The binder covered a mostly helical surface of a TetR family transcriptional regulator from Bacillales, where a hydrophobic patch lay among charged side chains and loops. The binder was a 64-residue miniprotein that made contact through its first and third helices. All structures and binding effects here were computed, and experiments would be needed to confirm them.

Target sequence: MQAAIRTLDEIGYARASLAQIAKRAGISTALISYHFADKLDLMNHLLINLLQSTSRYVTERVNREQTPEQKLNAFIRASLEYLRDHPDRSIALIEIIFHARTPDNVPYYRMDDEDEDPLLQLLRNILREGQQQGVFGDFHPDAMAHFIQGAINEYMLDNSMARRLDLDTYSDELIRIVNRAVKKNSRG

Starting binder: MTEEEYRIMEAMIDAYDAARTAGDREAFRRLQATIKAYLRRTDITPKFRRNGTMLLFLVERALQ

Predicted complex (target, then binder):
């Protein structure tokens, strides 16, 4: 897996091959071909692994917390930490999205459905839990989840923002803004 | 995305691959400008905006 990520980051999807990946992994082409039928098969497995790694990292940190507010803060902070600590994985993911195809031969970037994102579902659940407990106010949980996820992704995708505002500052500001937006307000 | 937006995205992805294969820094800069121009428009679909933003991220990393 890590060798495939390095290959995509170094030479891009078009030039990546099972042989190039095997070379970086220090294994024979025969061994990698034993496990994967072709480049597309390897890249589809890598896609799943990348999504599961991110989901596991964030979910573990959310599950350490007790209250919906703490879970929400942990979600935001862990998501941003993962993006900071693994920028090569973000590159690899985008390369796969633009070049790989589903088993039905459809490029991933042309697919319409994002509602099966387990992180987006986790975020929705945190928001609903807070609403059910009466600590979060009235808002559409799905719309709020998309807003929050969008703000997290923007830090990674906007290079000018990352150069001007470090991750810890952005994380603290986003957490502060989001907590104001979701908190059940006693003000009249 | 519209069919026109799919054609535009496909052409931009092909340009990215060509620039990357050739090591053509000026081609990356031209592509960067093209993507930014599309992202300034107000008549693009949200999915085209997101895909364009992701491709811009790849182009800008290649320019680093």
């Amino acid at each position: 897996m890590q060798a495939a990520i390095r290959t995509l980051d170094e030479i891009g999807y078009a030039r990546a091959s099972l042989a190039q990946i095997a070379k970086r992994a220090g294994i024979s082409t025969a061994l990698i071909s034993y496990h994967f039928a072709d480049k597309l098969d390897l890249m589809n497995h890598l896609l799943i692994n990348l999504l599961q790694s991110t989901s596991r990292y964030v979910t573990e940190r959310v599950n350490r917390e007790q209250t919906p507010e703490q879970k929400l803060n942990a979600f935001i902070r862990a998501s941003l930490e993962y993006l900071r600590d693994h920028p090569d994985r973000s590159i690899a993911l985008i390369e796969i999205i633009f070049h790989a195809r589903t088993p039905d031969n459809v490029p991933y970037y042309r697919m319409d459905d994002e509602d099966e994102d387990p992180l987006l579902q986790l975020l929705r659940n945190i928001l609903r839990e807070g609403q059910q407990q009466g600590v979060f106010g009235d808002f559409h949980p799905d719309a709020m989840a998309h807003f929050i996820q969008g703000a997290i992704n923007e830090y990674m995708l906007d290079n000018s923002m990352a150069r001007r505002l470090d991750l810890d500052t952005y994380s603290d500001e986003l957490i502060r803004i989001v907590n104001r937006a979701v908190k059940k307000n006693s003000r009249g | 995305m519209t069919e026109e937006e799919y054609r535009i995205m496909e052409a931009m992805i092909d340009a990215y691959d060509a620039a990357r294969t050739a090591g053509d820094r000026e081609a990356f800069r031209r592509l960067q400008a093209t993507i930014k121009a599309y992202l300034r428009r107000t008549d693009i679909t949200p999915k085209f905006r997101r895909n364009g933003t992701m491709l811009l991220f790849l182009v800008e990393r290649a320019l680093q």

Step 1 combined Tyr6Glu, Lys47Trp, Phe57Tyr and Leu58Trp. Binder Tyr6 had touched target Arg110, Lys47 had paired with target Asp112, and Phe57 and Leu58 had packed against target Ile91 and Ile94. The variant ranked far lower than the start and gave no reliable pose. Crowding of the hydrophobic patch was possible, but no single mutation could be blamed.

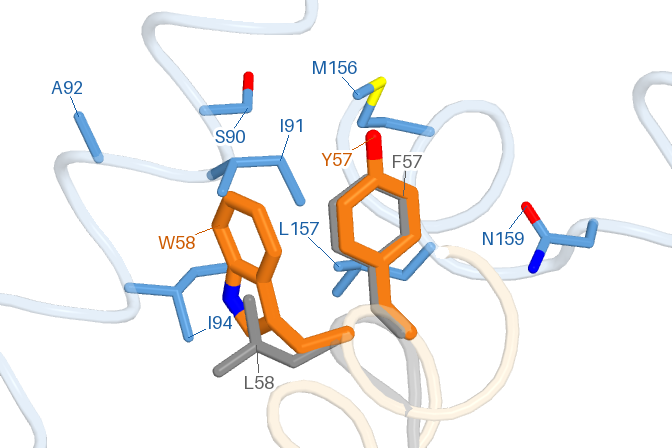
Leu58Trp and Phe57Tyr overlaid on the earlier pose near target Ile91, Ile94 and Leu157, with old side chains gray, new ones orange and target residues blue. Here and below, any dashes link polar atoms that lie close in one sampled model; the text follows the consensus of the predictions, so the two can differ.

Step 2 tested Leu58Lys, at a third-helix leucine that lay against target Ile91, Ile94, Glu95 and Phe98. Predicted affinity was lower. The lysine formed a salt bridge with Glu95 but lost Phe98, and binder Tyr16 let go of Glu95. The new charge pair probably did not repay those losses.

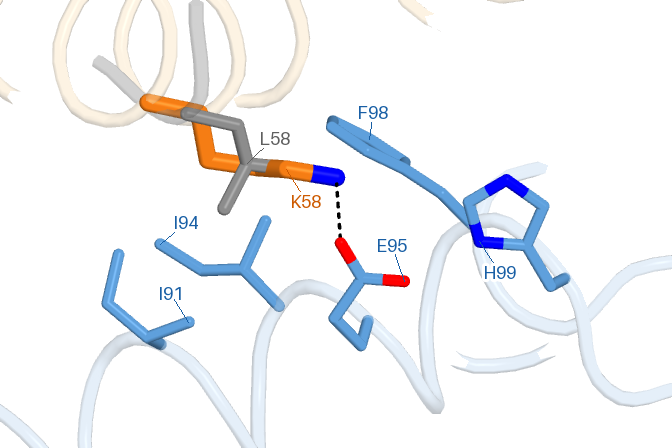
Leu58Lys with target Ile91, Ile94, Glu95 and Phe98.

In step 3, Tyr16Glu replaced a first-helix ring that packed on and hydrogen-bonded to target Glu95. This design ranked lower. The glutamate found a hydrogen bond to target His99 but sat close to Glu95, suggesting charge repulsion, and binder Ile13 and Asp17 lost contacts with His99.

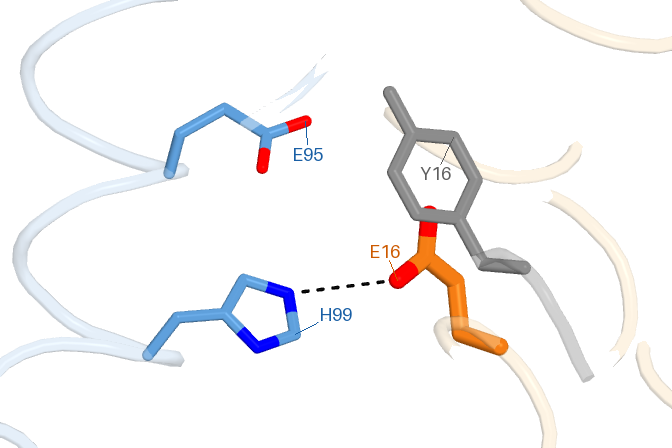
Tyr16Glu with target Glu95 and His99.

Step 4, Tyr6Phe, removed the hydroxyl from a residue that packed on target Arg110 and hydrogen-bonded to its backbone. Predicted affinity was higher, and the variant became the running best. The phenylalanine packed against target Pro107, Tyr109 and Arg110, while binder Met1 reached Tyr109 and binder Lys47 and Arg50 paired with target Asp113. Broader packing appeared to outweigh the hydrogen bond.

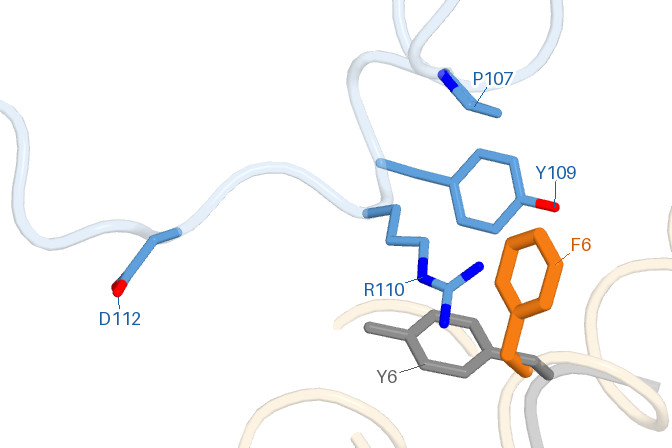
Tyr6Phe with target Pro107, Tyr109 and Arg110.

Step 5 introduced Met9Ile, Asp17Tyr, Lys47Trp and Leu58Ile. On the target, Met9 and Leu58 had both touched Phe98, Asp17 had hydrogen-bonded to His99, and Lys47 had engaged Met111 and Asp113. The combination ranked lower. Ile58 kept the leucine's contacts and Trp47 moved onto target Tyr109 and Arg110, but Ile9 missed Phe98. Tyr17 hydrogen-bonded to target Glu95 while binder Tyr16 lost its own bond there. Any of these shifts could have contributed.

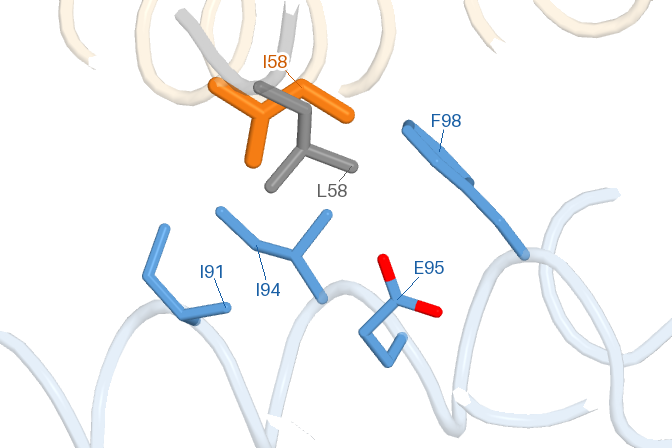
Leu58Ile with target Ile91, Ile94, Glu95 and Phe98.

Asp17Asn, Thr21Tyr, Asn51Ile and Phe57Trp made up step 6. Asp17 had hydrogen-bonded to target His99 and Asn51 to the backbone of target Tyr109; Thr21 had grazed target Arg15, and Phe57 had filled the space by target Ile94 and Leu157. The design ranked far lower, with no dependable placement on the target. Added bulk or lost hydrogen bonding may have been responsible.

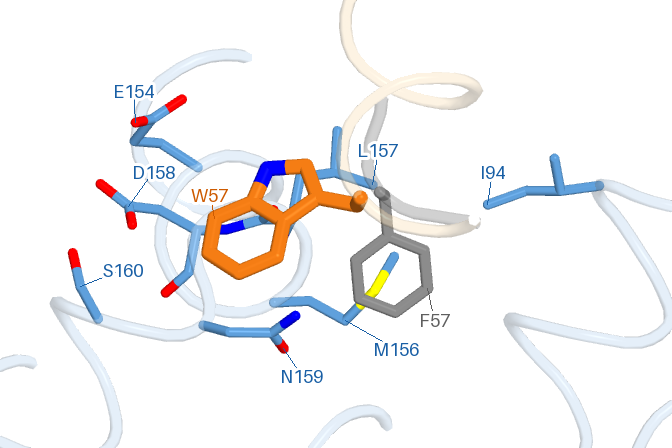
Phe57Trp overlaid on the earlier pose near target Ile94, Met156 and Leu157.

Step 7 was Arg20Val. The first-helix arginine had formed a salt bridge with target Glu95 and hydrogen bonds to the backbone of target Asp9 and Glu10. The variant ranked higher and took over as the running best. Valine only brushed target Ile11 and Arg15, and the binder's salt bridges to target Asp113 gave way to one from Arg50 to target Glu114. The contacts did not explain the gain.

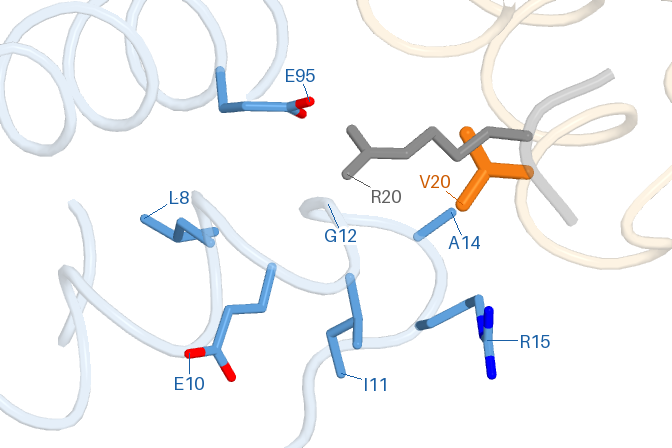
Arg20Val with target Glu10, Ile11, Arg15 and Glu95.

Step 8 joined the reversal Val20Arg with Met12Leu, Phe28Leu and Asn51Leu. Met12 and Phe28 had no consistent target contact, Val20 had little, and Asn51 had bonded to the target Tyr109 backbone. Predicted affinity came out lower. Arg20 recovered its polar contacts, Leu51 packed on target Phe98 and Tyr109 without the hydrogen bond, and binder Met9 lost Phe98. The result agreed with step 7 but did not isolate the arginine.

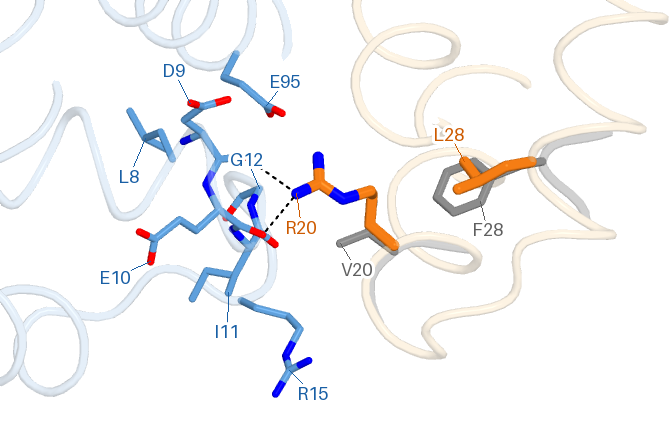
Val20Arg and Phe28Leu with target Asp9, Glu10 and Glu95.

Step 9 brought together Thr21Ile, Thr53Lys, Phe57Ile and Ala62Arg. Thr21 had skimmed target Ala14 and Arg15, Thr53 had rested on target Leu157, Phe57 had spanned the patch from target Ile91 to Asn159, and Ala62 had no regular partner. This set ranked higher and was carried forward as the running best. Ile21 packed on Ala14, and the smaller Ile57 retained target Ile94 and Leu157. Lys53 paired with target Glu154, while Arg62 paired with target Glu95 and bonded to the backbone of target Leu8 and Asp9. Positive charges plausibly suited this acidic rim, although the credit belonged to the group.

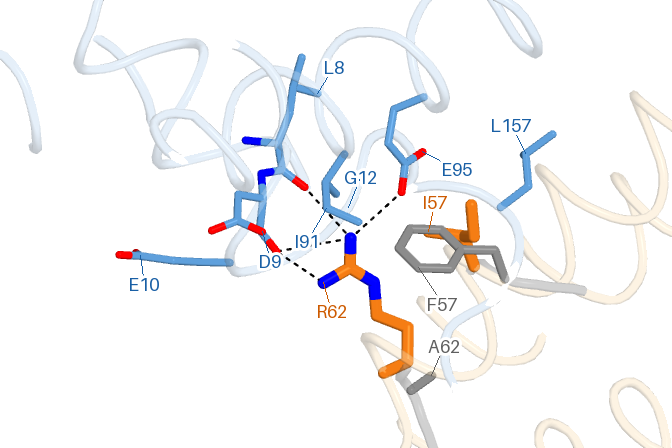
Phe57Ile and Ala62Arg with target Leu8, Asp9, Glu95 and Leu157.

Step 10 applied Tyr16His, Asp17Ser, Val20Trp and Met54Ile. Tyr16 and Asp17 had hydrogen-bonded to target Glu95 and His99, respectively, Val20 had lain on target Ala14 and Arg15, and Met54 had packed on target Ile94 and Phe98. The variant ranked far lower and could not be placed with confidence. Disturbing both polar and hydrophobic contacts may have been too costly.

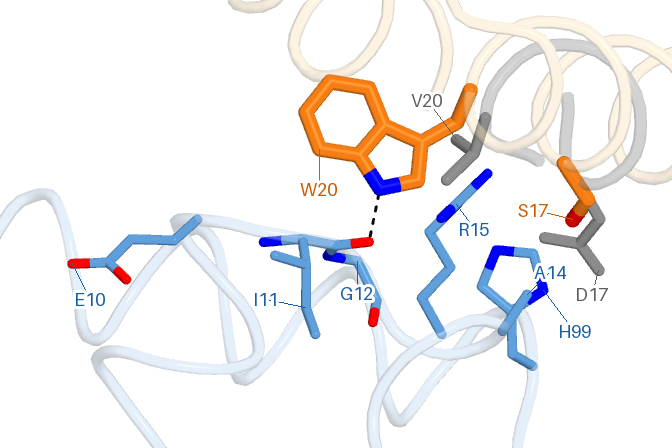
Val20Trp and Asp17Ser overlaid on the earlier pose near target Ala14, Arg15 and His99.

In step 11, Lys47Met removed a charge that hydrogen-bonded to the backbone of target Met111. Predicted affinity was essentially unchanged, and the running best stood. Methionine packed on target Arg110 and Asp112, apparently an even trade.

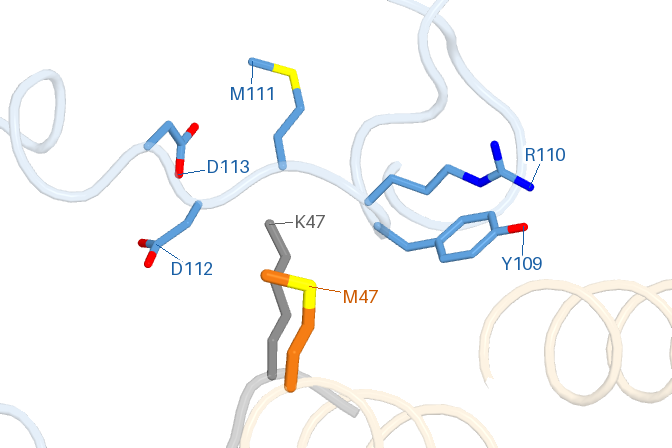
Lys47Met with target Arg110, Met111 and Asp112.

Glu60Asn, in step 12, shortened a third-helix side chain that hydrogen-bonded to target Asn159. It ranked about level and was not kept. The asparagine hardly reached Asn159, which suggested that this bond contributed little.

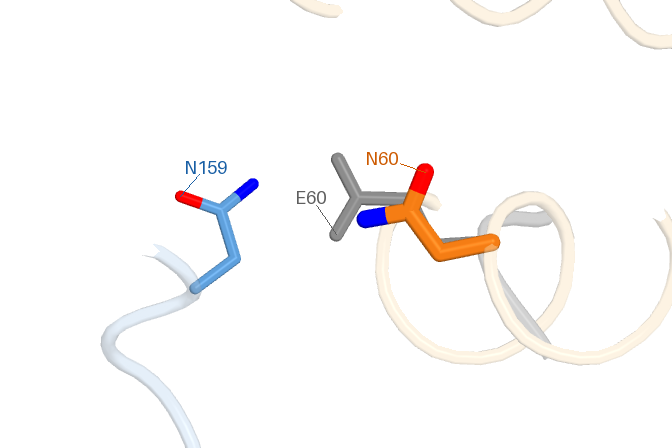
Glu60Asn with target Asn159.

Step 13 tested Met9Lys, where the methionine lay against target Phe98 and Tyr109. Predicted affinity was lower. Lysine kept Tyr109 but lost Phe98, as isoleucine had in step 5. A long, uncharged chain seemed best able to reach both rings.

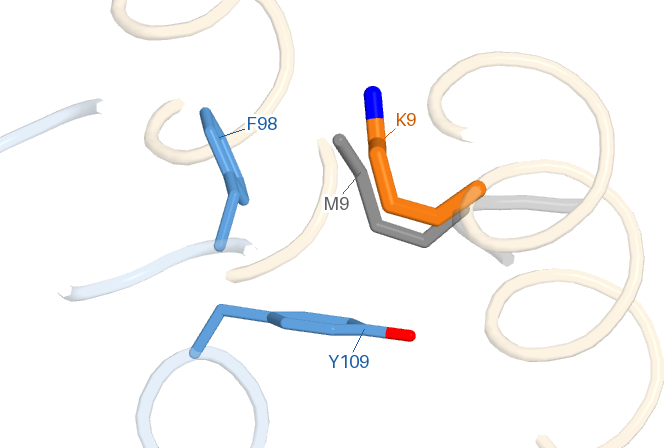
Met9Lys with target Phe98 and Tyr109.

In step 14, Leu55Asp altered a third-helix residue that packed on target Phe98. The design ranked far lower, and no credible pose emerged. The likely cause was the cost of burying a carboxylate against an aromatic ring.

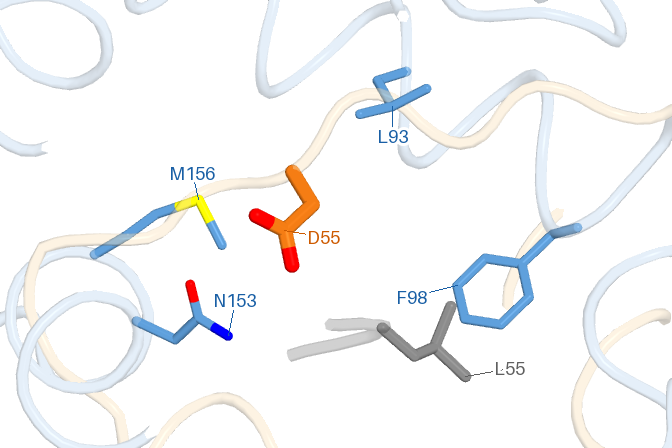
Leu55Asp overlaid on the earlier pose near target Phe98 and Met156.

Step 15 made the mutation Ile21Met, at a first-helix contact with target Ala14. The ranking barely moved, so isoleucine stayed. Methionine kept Ala14 and added packing and a backbone hydrogen bond with target Arg15, suggesting that either nonpolar shape fitted.

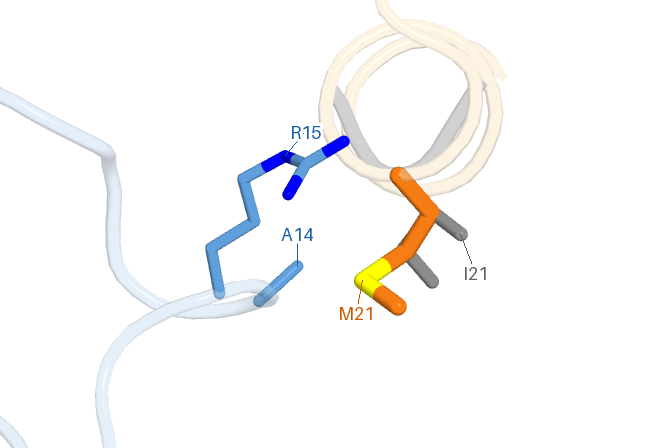
Ile21Met with target Ala14 and Arg15.

Step 16, Ile21Asn, replaced the same isoleucine on target Ala14. Predicted affinity was far lower. Asparagine lost Ala14 and only grazed target Arg15, and binder Val20 came away from both. Loss of this small nonpolar cluster was a plausible cause, although it hardly accounted for the size of the drop.

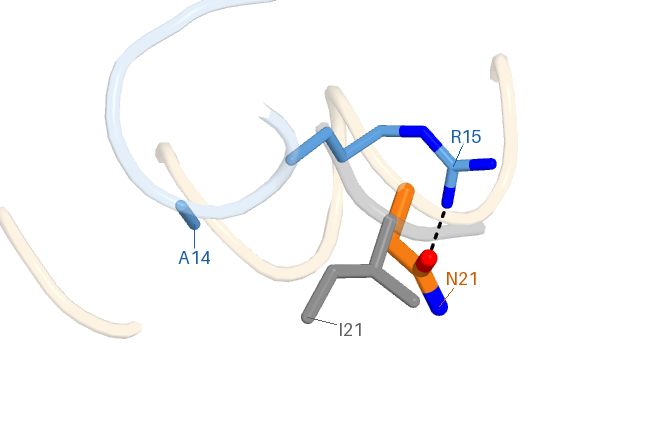
Ile21Asn with target Ala14 and Arg15.

The best design overall came from step 9 and carried Tyr6Phe, Arg20Val, Thr21Ile, Thr53Lys, Phe57Ile and Ala62Arg. It ranked far higher than the start, with a confidently predicted interface.

Final binder: MTEEEFRIMEAMIDAYDAAVIAGDREAFRRLQATIKAYLRRTDITPKFRRNGKMLLILVERRLQ

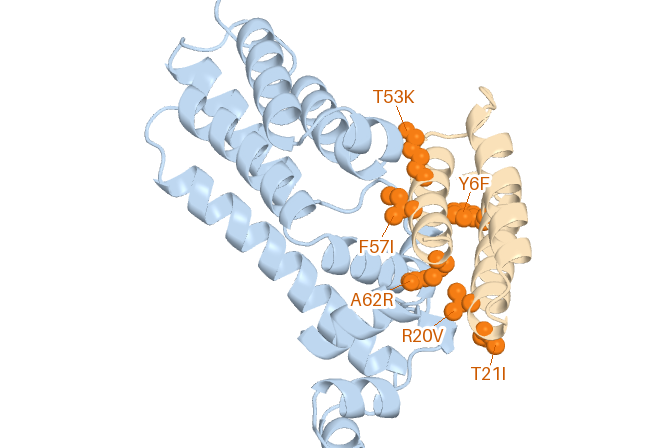
The final complex, with the target pale blue, the binder pale orange and side chains that differ from the start as orange spheres.

The predictions favored a nonpolar core around target Phe98, Ile94 and Tyr109, supplied by binder Met9, Ile13, Met54, Leu55, Ile57 and Leu58. They preferred phenylalanine to tyrosine at binder position 6, valine to arginine at 20, and isoleucine or methionine at 21, beside target Ala14. Around the core, the best design kept hydrogen bonds from binder Tyr16, Asp17 and Asn51, and set Lys53, Arg61 and Arg62 against target Glu154, Asp9 and Glu95, respectively, though only Tyr16 among these was tested alone. Binder positions 47 and 60 tolerated change. The predictions argued against charge at binder positions 9, 55 and 58, an acid at 16 and asparagine at 21. Tryptophan also looked risky, but it appeared only alongside other mutations.